# Reviewing a minibinder for phosphoglycolate phosphatase

Target, phosphoglycolate phosphatase: MSLEKRPRALLLDLDGTIADTLPHIFNAYRHAVAPWVTKPPTDAEVEATFGPAERDCIGVMVPAANLDEAEERFHSYYEEELGRNVQLVQGIAEVIDHARALGWRVGVFTGKGRRSARFTLVELGLWDRVEHLVSSDDVTRPKPDSEGVFQASEKLAVPVARILMAGDSLADIQAGGGAGAQTAAVLWAAFRPERLRDAGADFVCERVADLYNAIDHLNAGE

Starting binder, 64 residues: MMSEEELEEAFEEFLEKLKEIPEENQESFLRIAEQFLAFFEAGNYEEASEIIEALLEKVQNFKS

The binder's second and third helices span a mixed surface. Target T49, P52 and G59 to A64 offer nonpolar packing and exposed backbone, flanked by acidic E45 and D56. Target P144, L170, A171 and Q174 form another patch, and R192 and R195 supply positive charge.

All structures are computed, and every verdict on binding is a prediction rather than a measurement. Each variant is compared with its parent, the best design so far, beginning with the starting binder.

## F29Q and E50D

Binder F29, in helix 2, rests on target V60, while E50, in helix 3, pairs with target R192 and R195. Per the model, the substitutions probably lower affinity sharply, and the parent stays. Both new residues keep these partners, so the contacts do not explain the loss, though polar glutamine may cover valine poorly.

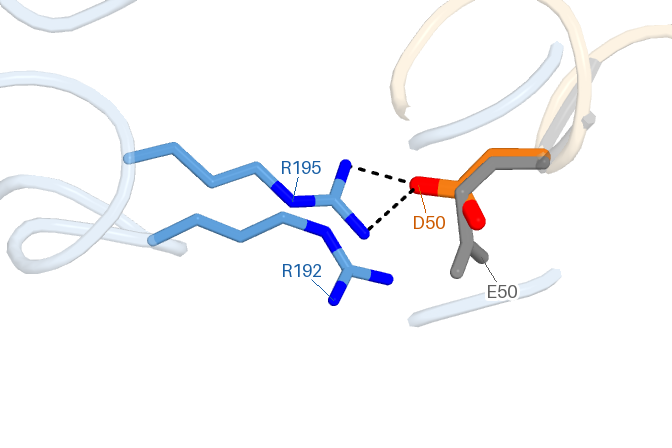
E50D beside target R192 and R195, with the old side chain gray, the new one orange and target residues blue. Each close-up shows one of several predicted models, with close polar atoms joined by dashes; the text follows the consensus of the predictions, so the two can differ.

## N25V and K63E

Binder N25, in helix 2, hydrogen-bonds to the backbone of target G59, V62 and A64; K63, in the tail, grazes target P63. Of the two designs, the parent is by far the better predicted binder. The variant has no reliable placement, perhaps because valine's side chain cannot make those bonds.

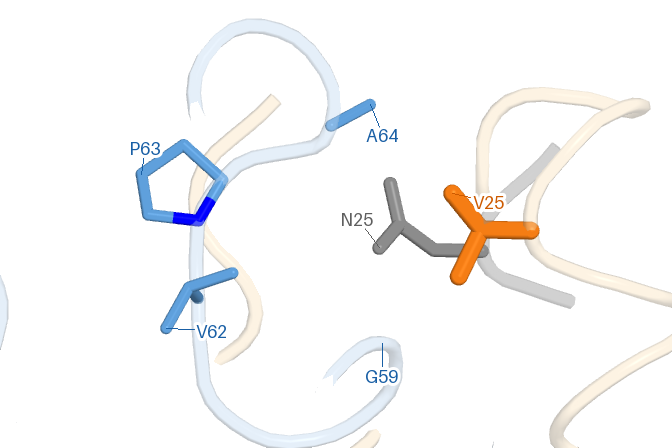
N25V with target G59, V62, P63 and A64.

## S28A, F29M, A38S and E46D

Binder S28 hydrogen-bonds to target D56, F29 and A38 touch target V60 and P144 respectively, and E46 pairs with target R195. These substitutions are predicted to leave the binder holding much less tightly. M29 and S38 preserve the old contacts, but the D56 hydrogen bond and position 46's salt bridge disappear, plausibly contributing to the loss.

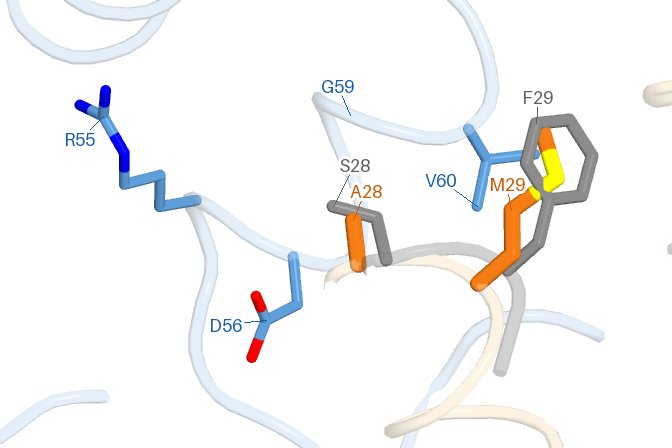
S28A and F29M with target D56, G59 and V60.

## S28R, F29L, K58Y and F62I

Binder S28 lies against target D56 and G59. F29, K58 and F62 gather around target V60, with K58 also pairing with target E45. The variant is expected to bind far less strongly. No dependable pose emerges; arginine may be too large for the serine's place, but the cause is not isolated.

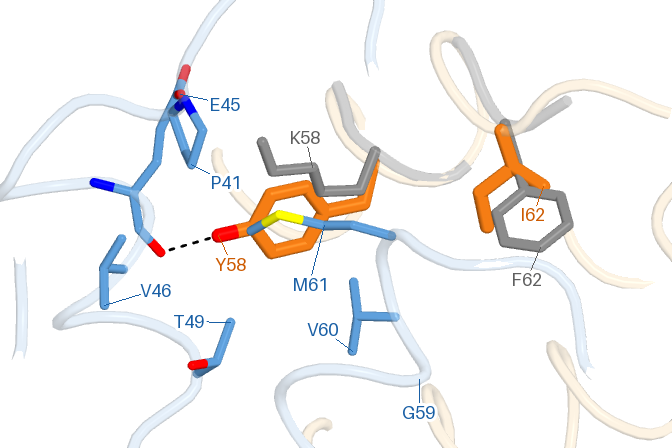
K58Y and F62I with target E45, T49, V60 and M61.

## F39R and K63I

Binder F39, in helix 2, covers target P144, L170, A171 and Q174, while K63 is peripheral. With these substitutions, the modelled association seems to hold, and the parent is retained. R39 keeps only P144, and binder Q35 and A38 lose hydrogen bonds, while F62 gains target P63. The contacts leave this tolerance unexplained.

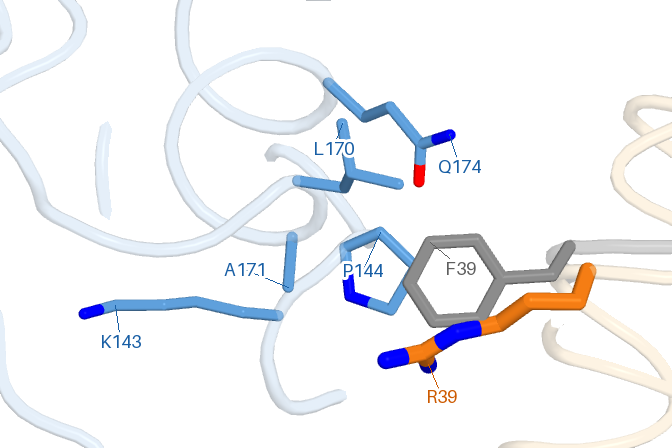
F39R with target P144, L170, A171 and Q174.

## N44L, E47D, I51V and F62H

Binder N44 and I51 skim target L170 and A48 respectively, E47 meets target L170 and R195, and F62 covers target V60 to V62. Predicted binding moves downward. L44 reaches target P144 and Q174, but D47 keeps only its salt bridge, H62 trades packing for a bond to the V62 backbone, and binder N25 loses backbone bonds. The losses may outweigh the gains.

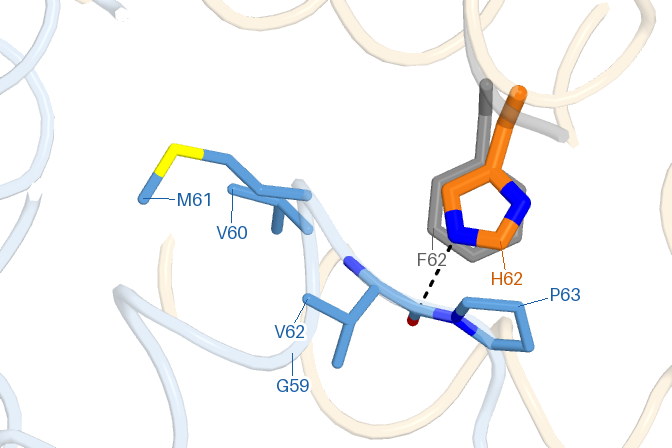
F62H with target V60, M61 and V62.

## S28R, I32Q, F62Y and K63M

In helix 2, binder S28 bonds to target D56 and I32 nestles among target T49, P52 and V60. F62 and K63 lie along target V60 to P63. The model suggests a large drop in affinity. The variant's position is uncertain, possibly reflecting crowding at 28 or polarity at 32.

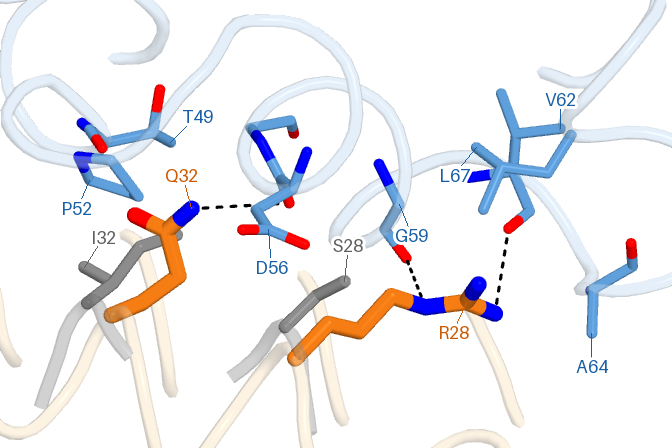
I32Q and S28R with target T49, P52, D56 and G59.

## N25M, Q35V, I51F and F62W

Binder N25 and Q35 bond to target backbone, Q35 at F50. I51 brushes target A48, and F62 covers target V60 to V62. Between parent and variant, the prediction favors the parent. F51 now lies against target A48 and T49, and W62 shifts from target M61 to P63. M25 and V35 offer packing alone, which may not repay the lost hydrogen bonds.

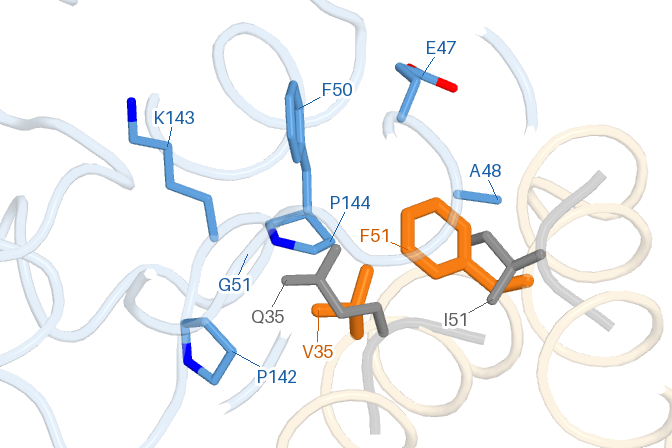
Q35V and I51F with target A48, F50, P142 and P144.

## N25D and A38K

Binder N25 bonds to the backbone of target G59, V62 and A64, and A38, in helix 2, touches target P144. In the model, the variant probably binds about as tightly, and it is not carried forward. D25 keeps only the A64 bond, while K38 adds a salt bridge to target D145. A loss and a gain may be cancelling.

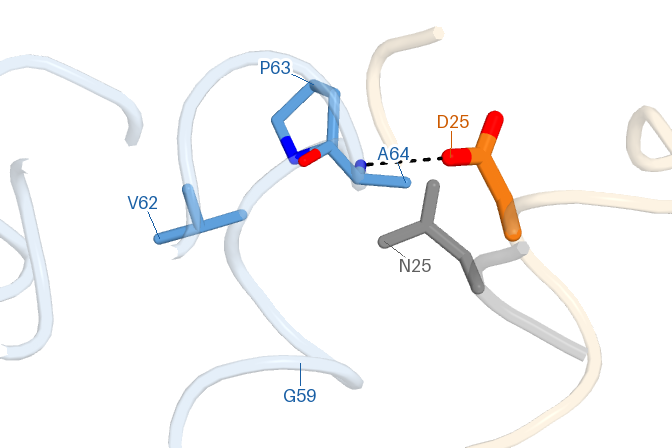
N25D with target G59, V62, P63 and A64.

## I32E and K58N

Binder I32 sits among target T49, P52 and V60; K58, in helix 3, contacts target E45, V60 and M61. The variant is predicted to bind much more weakly. It cannot be placed with confidence. Glutamate would bring charge to a largely nonpolar spot near target D56, a likely penalty.

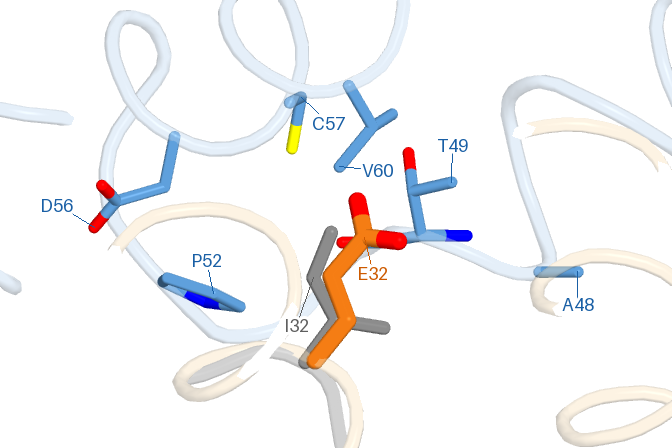
I32E, with the variant laid onto the parent's pose, beside target T49, P52, D56 and V60.

## F29M, R31N, I32K and E46D

Binder F29 and I32 share target V60, while R31 and E46 form salt bridges to target D56 and R195 respectively. With these substitutions, computed association deteriorates greatly. No trustworthy pose results. Burying a lysine and shortening two salt-bridging residues could each contribute.

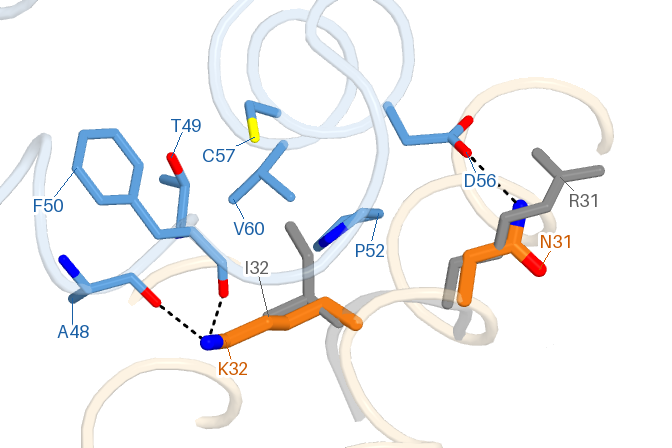
I32K and R31N with target T49, P52, D56 and V60.

## N25I and S28N

Binder N25 bonds to target backbone, and S28 to target D56. Predicted binding falls steeply. N28 preserves the serine's contacts, whereas I25 merely touches target A64. Since the methionine variant also gives up N25's bonds yet suffers less, the poor fit of β-branched isoleucine and valine in a helix may add to the cost.

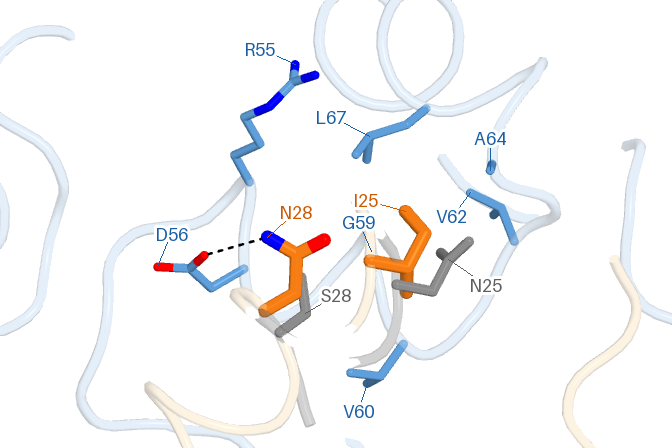
S28N and N25I with target D56, G59, V62 and A64.

## Q35H, E46D, I51L and E57Y

Binder Q35 bonds to target F50, E46 pairs with target R195, I51 skims target A48, and E57 sits near the like charge of target E45. Per the model, these substitutions probably reduce affinity. H35 bonds to the backbone of target K143, L51 reaches target T49, and Y57 hardly meets E45. D46 has no stable partner, suggesting that aspartate is too short here.

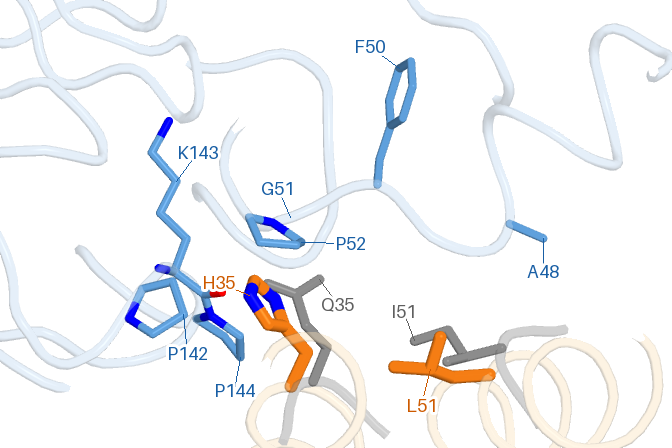
Q35H and I51L with target A48, G51, P52, P142 and K143.

## R31K and S64G

Binder R31 lies against target P52 and pairs with target D56, while terminal S64 grazes target P63. Neither design is clearly the better predicted binder, so the parent stays. G64 remains marginal, and K31 keeps the packing without the salt bridge, which suggests that this bridge is dispensable.

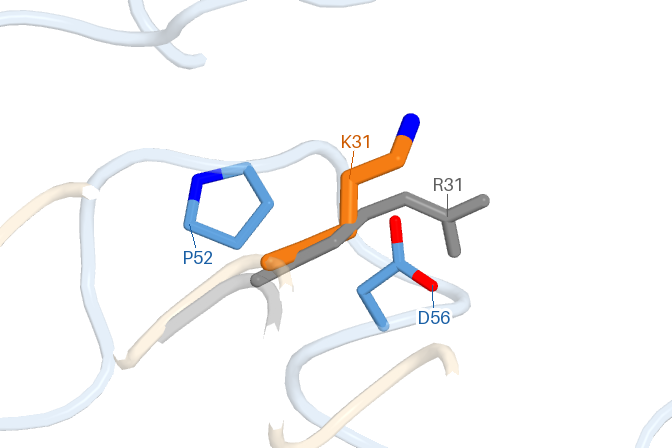
R31K with target P52 and D56.

## A38Q and E50D

Binder A38 touches target P144 and bonds through its backbone to target Q174; E50 pairs with target R192 and R195. The substitutions are predicted to tighten binding, and this variant becomes the parent. D50 keeps both salt bridges, while Q38 lies along target P144 and D145 and bonds to the D145 backbone. That extra reach is a plausible source of the gain. D50's presence here also points to F29Q as the earlier liability.

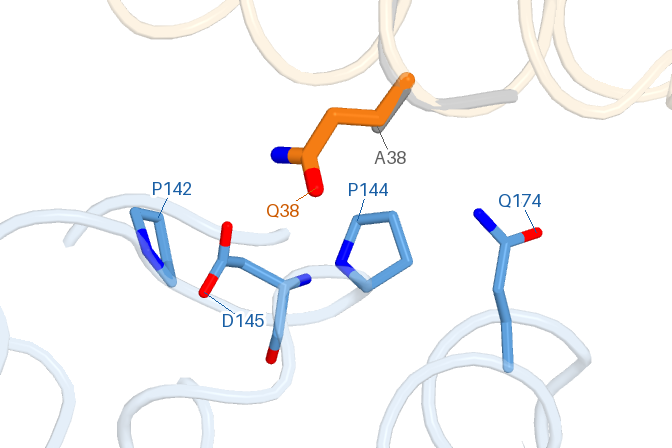
A38Q with target P144, D145 and Q174.

## I32L, N44Q, E46R and E57R

In the new parent, I32 contacts target T49, P52 and V60, and loop residue N44 meets target L170 and Q174. Binder E46 and E57 face target R195 and E45 respectively. The variant is expected to bind far less strongly and is set aside. R57 gains a salt bridge, but R46 confronts a like charge, L32 trades V60 for D56, and Q44 loses the Q174 hydrogen bond. Repulsion and poorer fit may both matter.

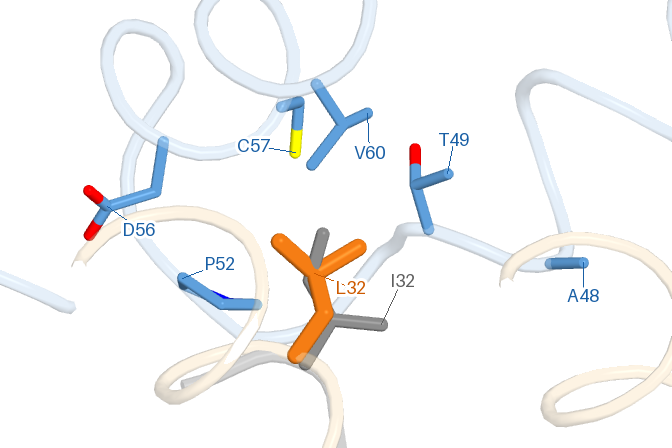
I32L with target T49, P52, D56 and V60.

## Q35I, Q38R, F39Y and K58F

The parent's Q35 touches target P52 and bonds to the K143 backbone, Q38 bonds to target D145, F39 covers the patch around target L170, and K58 pairs with target E45. With these substitutions, the modelled association seems to improve, and all four are kept.

I35 rests on target G51, P52 and P142, R38 forms a salt bridge with target D145, and Y39 bonds to the backbone of target A171. F58 gives up the salt bridge but spreads over target E45, T49, V60 and M61. Broader packing and well-matched polar groups probably help, though no substitution can be credited alone.

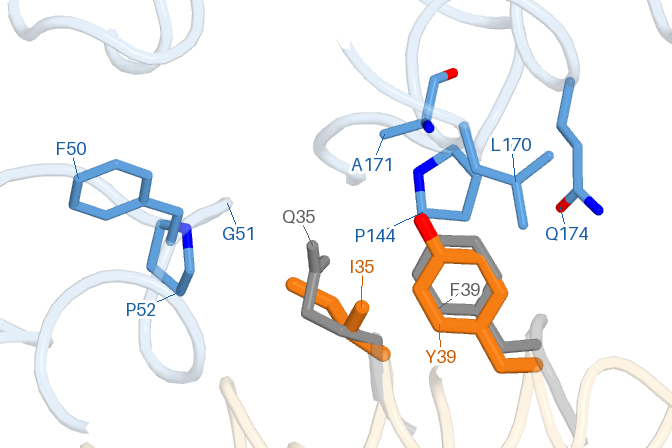
Q35I and F39Y with target G51, P52, P144, L170, A171 and Q174.

## The combined design: Q35I, A38R, F39Y, E50D and K58F

This is the best design overall, predicted to bind far better than the start through a confidently modelled interface.

Final binder: MMSEEELEEAFEEFLEKLKEIPEENQESFLRIAEIFLRYFEAGNYEEASDIIEALLEFVQNFKS

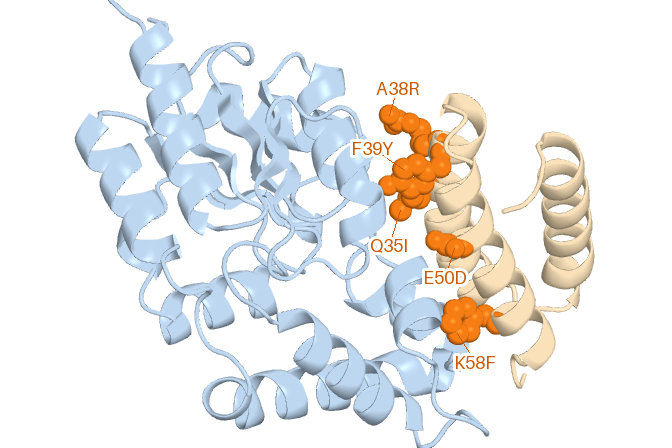
The final complex, with the target pale blue, the binder pale orange and side chains that differ from the start as orange spheres.

## What this target wants from a binder

Because substitutions come in groups, preferences at single positions are inferences. The predictions favor nonpolar cover around target V60, supplied by binder F29, I32, F58 and F62. Beside it, they favor asparagine at binder position 25 for the exposed target backbone and serine at 28 for target D56.

Further along helix 2, the favored combination is isoleucine at 35, a long polar or basic side chain at 38 that reaches target D145, and tyrosine at 39. Acidic binder residues at 46, 47 and 50 complement the target's R192 and R195 patch, with glutamate's length preferred at 46 and aspartate sufficient at 50.

The predictions argue against β-branched residues at binder position 25, polar or charged residues at 32, and aspartate or arginine at 46. Every variant that replaces binder S28, F29, I32, E46 or F62 has weaker predicted binding, even when that replacement is conservative.